Student: Which surface of the target does this nanobody cover? The target is a bacterial RelE/ParE family toxin from a type II toxin-antitoxin system.

Target: MTLPGTARVEAAPNFLANLEGAHAFFVLQDADTAAARLAKLKSELREMVAILSWSPGSGRPARFMGTKSAQTRLKTAAVEQLAEQAGLPSLREYVIDRHIVLYAHSDNTVVLLAIKHQRQLIYAADTLPNTD

Starting nanobody: QVQLQESGGGLVQPGGSLRLSCAASGSTSNIIMMGWYRQDPGKGRELVALINDGGDTFYAGSVKGRFTISRDNAKNTVYLEMSSLKPEDTAVYYCNAQKWITEFTTAPFWGQGTQVTVSS

Here is the predicted structure of the unmutated complex.
């Protein structure tokens, strides 16, 4: 079997917002180590991006879309909308140390959608009040 | 924005050797990795070998042990040393570069291809 060709990798605004949120959380926990923790996370993310650029299917299938409590389904609806808006056939998660990245992909395109700490049950998604 | 120029292809007998070169010019900063893909007529491109800026390499199973990828960072040039060539290695070989566009985004760039033909 031939391997997929190379893929372009893009980052959705929500992914970047989640990363800013992680940085803010690191500062709240310990301002003295926050910069180093963010730099380590960014280094791991860059390695992931490099892998996904030639092997988009390296993550695991996203499984948060199954049956869940009513409260959990309401909280995941915005993330499901992000995945739908990407318009790509596959949805996967990539595990990085203490974080998980949600991304959508085809054979030649990867879009990073969200990132969360592995202890979080759901991804945070931008559901701004003015986006009715 | 980056130009990739392949050279070194040609006709060789089974068991022979070739060295392919890919010189990168233009906006060559922020190249993540470079590599070689190959394509038979009417088929998709197949990964052959990759090398990142730290020198780590990856090879397709069909060429492992016979092909060696290397990089000269001063010349922005990547090489593919091909040995023990088989008729199955006959293809157009394409150089690829992946480049950072922004902090977490990338795009691929391709050379024009160079023909390798392994035939008696």
């Amino acid at each position: 079997m031939t391997l997929p060709g190379t893929a372009r990798v893009e980052a959705a605004p929500n992914f970047l917002a989640n990363l800013e949120g992680a940085h803010a959380f690191f500062v709240l926990q310990d301002a003295d180590t926050a910069a180093a923790r963010l730099a380590k996370l960014k280094s791991e993310l860059r390695e992931m991006v490099a892998i996904l650029s030639w092997s988009p299917g390296s993550g695991r299938p996203a499984r948060f879309m199954g049956t869940k409590s009513a409260q959990t389904r309401l909280k995941t609806a915005a993330v499901e909308q992000l995945a739908e808006q990407a318009g790509l056939p596959s949805l996967r998660e990539y595990v990085i140390d203490r974080h998980i990245v949600l991304y959508a992909h085809s054979d030649n395109t990867v879009v990073l959608l969200a990132i969360k700490h592995q202890r979080q049950l759901i991804y945070a998604a931008d559901t701004l009040p003015n986006t009715d | 924005q980056v130009q990739l120029q392949e050279s070194g292809g040609g006709l060789v007998q089974p068991g022979g050797s070739l060295r392919l070169s890919c010189a990168a010019s233009g906006s060559t900063s922020n190249i993540i990795m470079m590599g070689w893909y190959r394509q038979d007529p009417g088929k998709g491109r197949e990964l052959v070998a990759l090398i990142n800026d730290g020198g780590d390499t990856f090879y397709a199973g069909s060429v492992k042990g016979r092909f060696t990828i290397s990089r000269d960072n001063a010349k922005n040039t990547v090489y593919l040393e091909m040995s023990s060539l088989k008729p199955e290695d006959t293809a157009v070989y394409y150089c690829n570069a992946q480049k950072w566009i922004t902090e977490f985004t990338t795009a691929p760039f391709w050379g024009q291809g160079t023909q390798v033909t392994v035939s008696s």

Tutor: It covers the target's N-terminal loop and strand, around T6 to A11, and a neighboring helical face that includes F15, L19 and the stretch from K42 to W54. Numbering is sequential along each chain, with no antibody scheme. The structures are computed, and every verdict on binding is a prediction drawn from the modeled interface, not a measurement.

Student: What does the first trial, F104I in the binder's CDR3, do?

Tutor: Predicted affinity falls. The phenylalanine nestles among target F15, L19, K42, L45 and R46, whereas isoleucine keeps only F15. A shorter, branched side chain probably cannot fill this largely greasy pocket as the ring does. The starting sequence remains the working design.

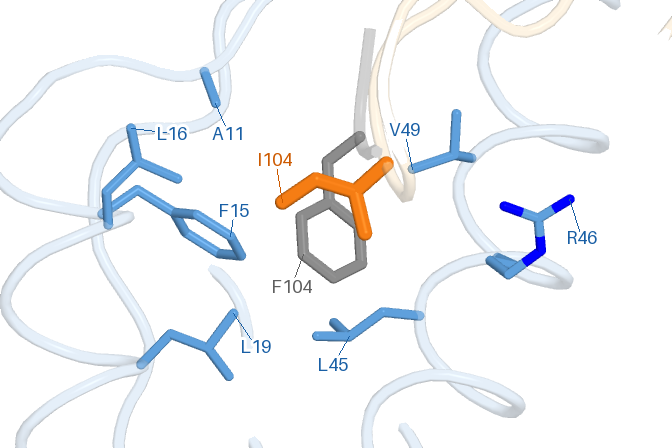
F104I near target F15, L19, L45 and R46, with the old side chain gray, the new one orange and target residues blue. Here and below, any dashes link polar atoms that lie close in one sampled model; the text counts only contacts that most of the models share.

Student: What about T106F with P108V, further along CDR3?

Tutor: The pair is computed to be strongly unfavorable. Binder T106 hydrogen-bonds to the backbone of target V9 through both its main chain and its side chain, and P108 rests against target R8. The variant has no reliable placement, so its contacts are unknown. Losing the hydroxyl or the proline's rigidity could matter, but this trial cannot separate them.

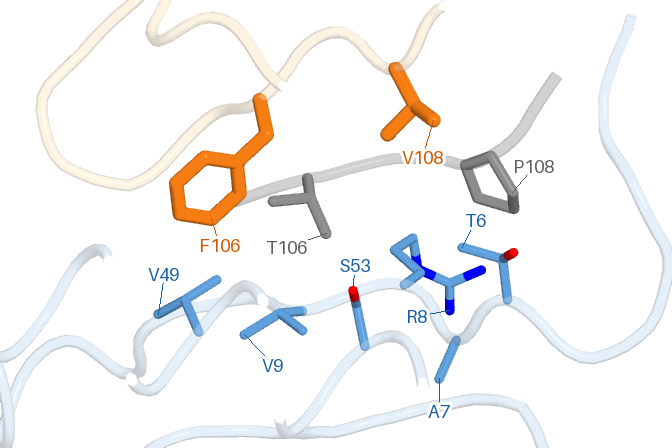
T106F and P108V beside target A7, R8 and V9.

Student: And E103N, in the same loop?

Tutor: Predicted affinity falls sharply. Binder E103 lies against target K42 and forms a salt bridge with it. Asparagine is shorter and neutral, so it cannot make that charge pair, though with no dependable pose the full cause is uncertain.

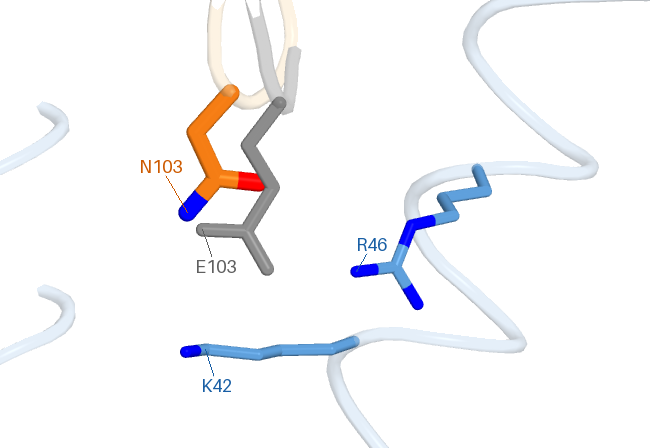
E103N near target K42 and R46.

Student: Suppose E103N comes with A107L?

Tutor: That is also predicted to weaken binding greatly. Binder A107 only grazes target R8, and the variant again has no trustworthy pose. Since E103N alone causes a large drop, we learn little about leucine except that it offers no rescue. The working design is still the start.

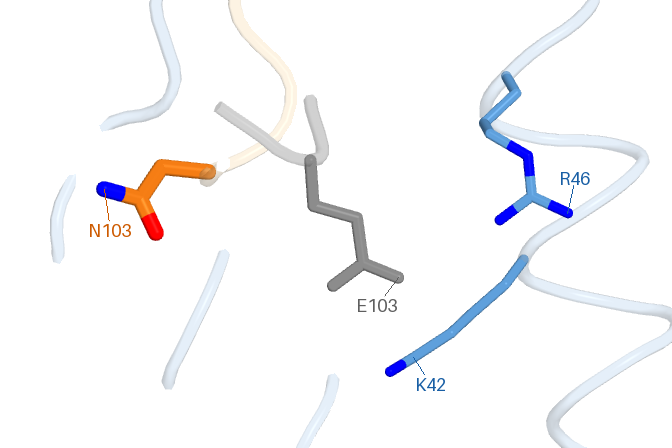
E103N near target K42 and R46, with the variant laid onto the earlier design's pose.

Student: How does N52D in CDR2 fare?

Tutor: Predicted affinity rises, and D52 enters the working design. Neither asparagine nor aspartate makes a lasting contact with the target. Elsewhere, binder N96 gains a hydrogen bond to target T6, and P108 meets target A7. The effect may be indirect, since the contacts at position 52 do not explain it.

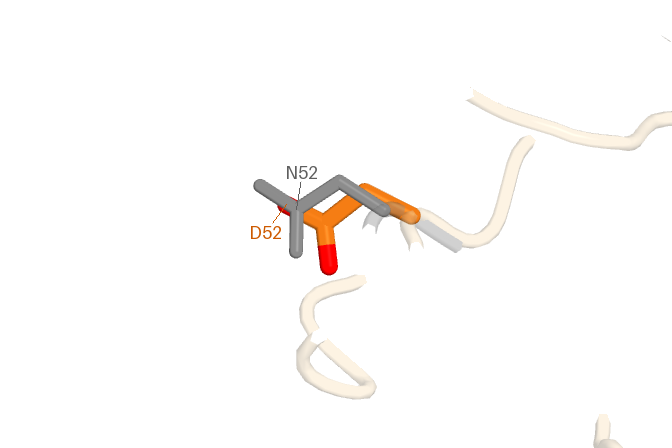
N52D, with no target residue close enough to be drawn.

Student: What happens with G35V in CDR1 and Q98W in CDR3?

Tutor: Together they are computed to be highly unfavorable, and both are dropped. Binder G35 has no steady target contact, but Q98 hydrogen-bonds to target T6 and to the backbone of A7 and S53. The variant cannot be placed with confidence. Tryptophan may crowd that polar junction, or valine may disturb the nanobody where glycine leaves room.

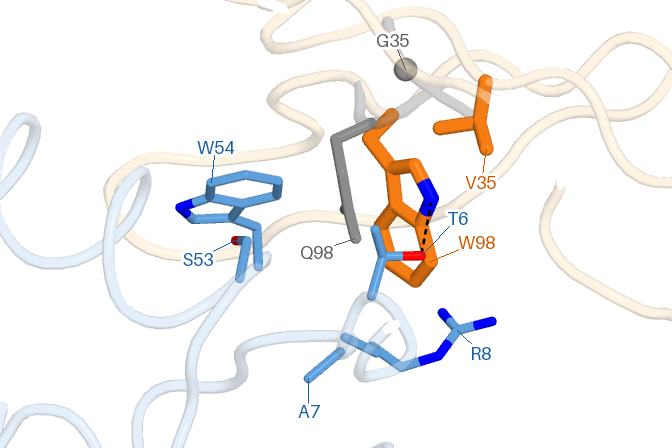
Q98W and G35V, with target T6, A7, S53 and W54.

Student: And L50F in CDR2 with T105V in CDR3?

Tutor: This combination is predicted to weaken binding, so it is set aside. Binder L50 leans on target W54, while phenylalanine loses that contact and only brushes T6. Valine at 105 touches target E10 just as threonine does. Binder F104 gains target V49, and Q98 fits less closely against S53. The lost W54 contact is a plausible cause, but neither change is isolated.

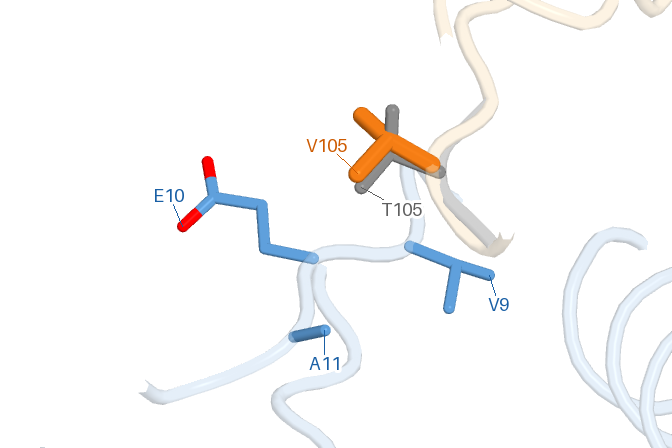
T105V beside target V9, E10 and A11.

Student: What does T106E do by itself?

Tutor: It brings a large fall in predicted affinity, and T106 stays. Threonine's short side chain can donate a hydrogen bond to the backbone of target V9. Glutamate is longer, charged and normally unable to donate one. No reliable pose emerges, but I infer that this strand edge suits a small hydroxyl-bearing residue.

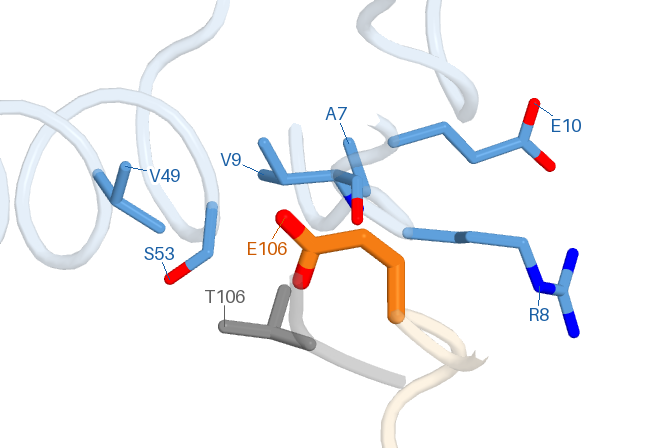
T106E near target R8, V9 and S53, with the variant laid onto the earlier design's pose.

Student: What about F104H together with T106R?

Tutor: Binding is predicted to weaken greatly, and neither is kept. Histidine offers a smaller, more polar ring for the pocket around target F15 and L45, while arginine replaces the hydroxyl at V9 with a long, charged chain. Either could be responsible, and the model gives no firm pose to inspect.

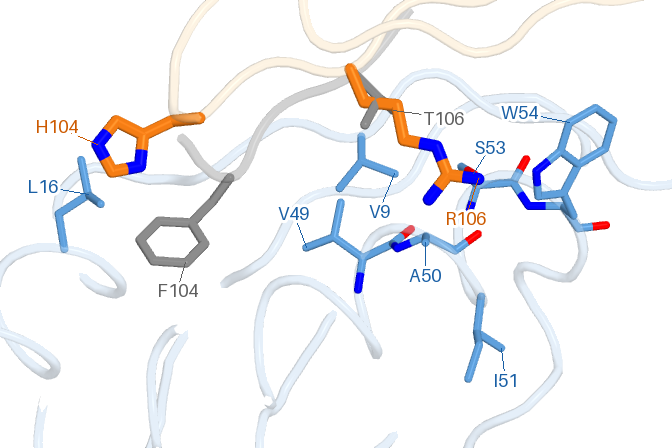
F104H and T106R near target V9, L16, V49 and S53, with the variant laid onto the earlier design's pose.

Student: How does Q98M turn out?

Tutor: It is computed to be unfavorable, so glutamine stays. Methionine touches target T6, A7 and S53 but loses glutamine's hydrogen bonds to them. Binder T106 gains a bond to S53, yet the N96 bond to T6 disappears, as do the contacts of Y37 with target G5 and P108 with A7. This junction seems to prefer an amide to a nonpolar chain of similar size.

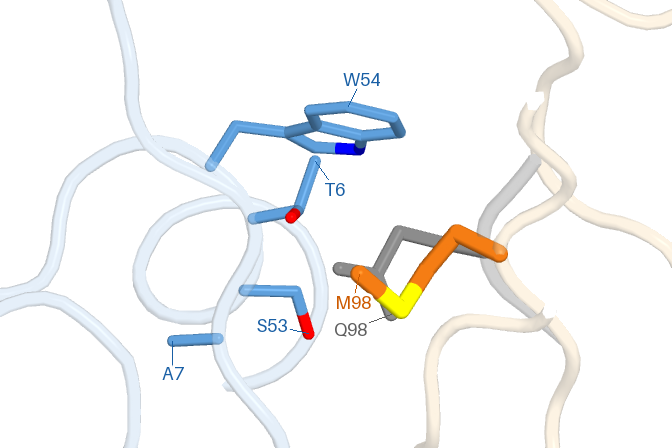
Q98M among target T6, A7, S53 and W54.

Student: And I32F in CDR1?

Tutor: That is predicted to strengthen binding, and F32 joins D52 in the working design. Isoleucine at this stage only skims target A50, whereas phenylalanine settles against it. Binder T105 also gains contact with target A11, and T106 with V9. Alanine's tiny side chain probably leaves a patch of helix that a broad ring can cover.

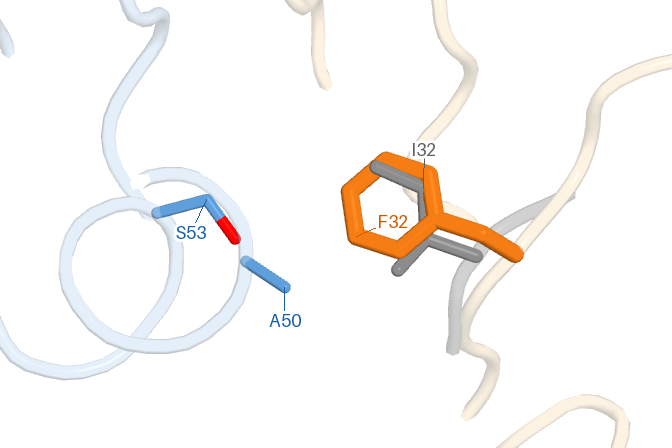
I32F beside target A50 and S53.

Student: What if that position then changes again, with F32M?

Tutor: Predicted affinity falls, so F32 is retained. Methionine still lies against target A50, but binder T106 loses its snug fit against V9. Reaching A50 is apparently not enough, and a rigid, flat ring may seat the binder better than a flexible chain.

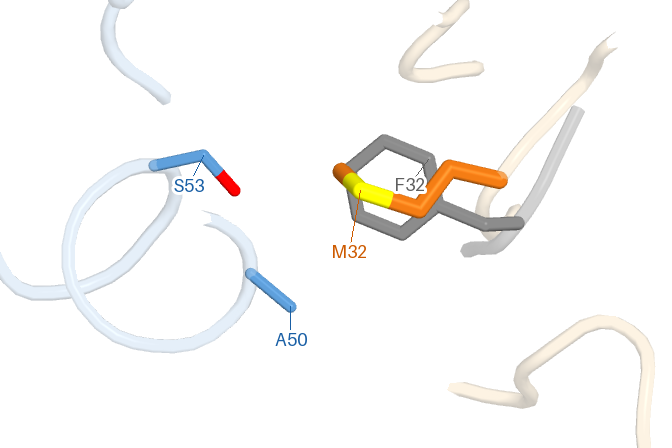
F32M beside target A50 and S53.

Student: What comes of E103P?

Tutor: The change is computed to be unfavorable and is not kept. In the working design, E103 forms salt bridges with target K42 and R46. Proline loses them and makes only a glancing contact with R46. Binder L47 picks up target P4, while T105 loses A11. Both replacements at 103 suggest the negative charge matters, though the contacts do not explain why asparagine suffers the larger fall.

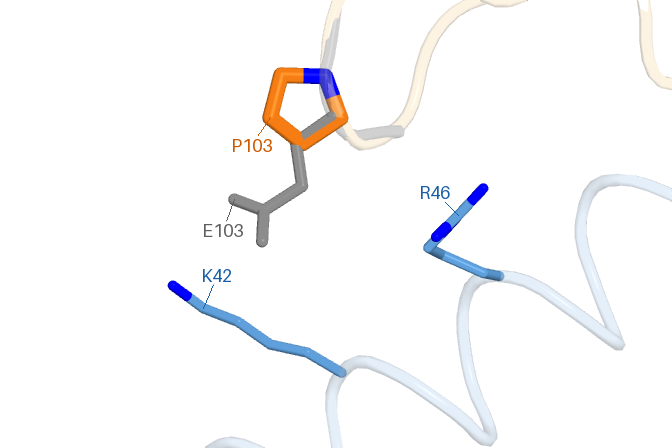
E103P near target K42 and R46.

Student: How about F58V in CDR2 with T105G in CDR3?

Tutor: Predicted affinity rises, and both enter the working design. Valine at 58 keeps phenylalanine's contact with target W54. Binder T105 touches target V9, E10 and A11, while glycine scarcely reaches V9. Binder Q98 loses its bond to A7 and its close fit against S53, and T106 sits less tightly against V9. These losses do not explain the gain. Glycine may let the loop relax, but neither change can take the credit alone.

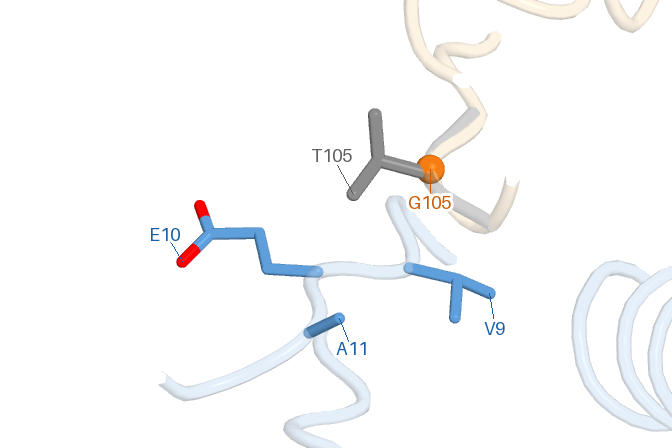
T105G beside target V9, E10 and A11.

Student: And G105M?

Tutor: It is predicted to weaken binding, so glycine stays. Methionine reaches target E10, Q98 recovers its contacts with A7 and S53, and E103 trades a backbone hydrogen bond to R46 for a salt bridge. Added contacts need not mean a better design. Perhaps a side chain here restricts the loop's shape.

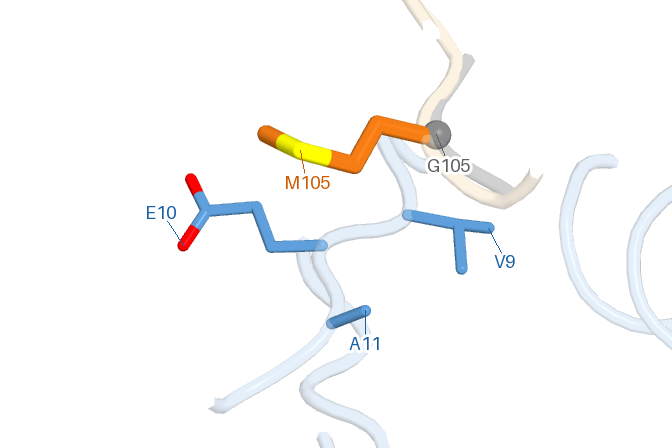
G105M beside target V9, E10 and A11.

Student: Which design is best overall?

Tutor: The one carrying I32F, N52D, F58V and T105G. Its predicted affinity is far above the start's, and its interface is modeled with confidence.

Final nanobody: QVQLQESGGGLVQPGGSLRLSCAASGSTSNIFMMGWYRQDPGKGRELVALIDDGGDTVYAGSVKGRFTISRDNAKNTVYLEMSSLKPEDTAVYYCNAQKWITEFGTAPFWGQGTQVTVSS

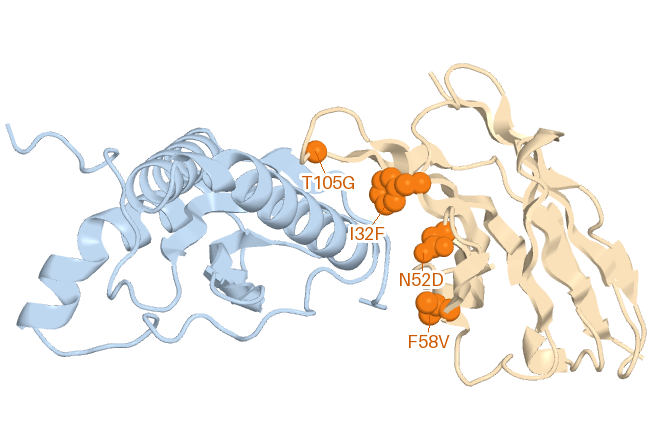
The whole final complex, with the target pale blue, the binder pale orange and side chains that differ from the start as orange spheres.

Student: So what does this target want from a binder?

Tutor: The predictions favor an interface carried by CDR3. That means phenylalanine at 104 for the pocket around target F15, L19 and L45, glutamate at 103 beside K42 and R46, threonine at 106 against the V9 backbone, and glutamine at 98 bonding to S53. Binder W100, never varied, covers target R46 and V49.

Around that core, they favor an aromatic ring at 32 over target A50, with nonpolar M33, L47, L50 and V58 around W54. Aspartate at 52 is favored without touching the target, and glycine at 105 is preferred to methionine. They argue against shrinking the side chain at 104, removing the charge at 103, giving up the amide at 98, or putting a long, charged residue at 106.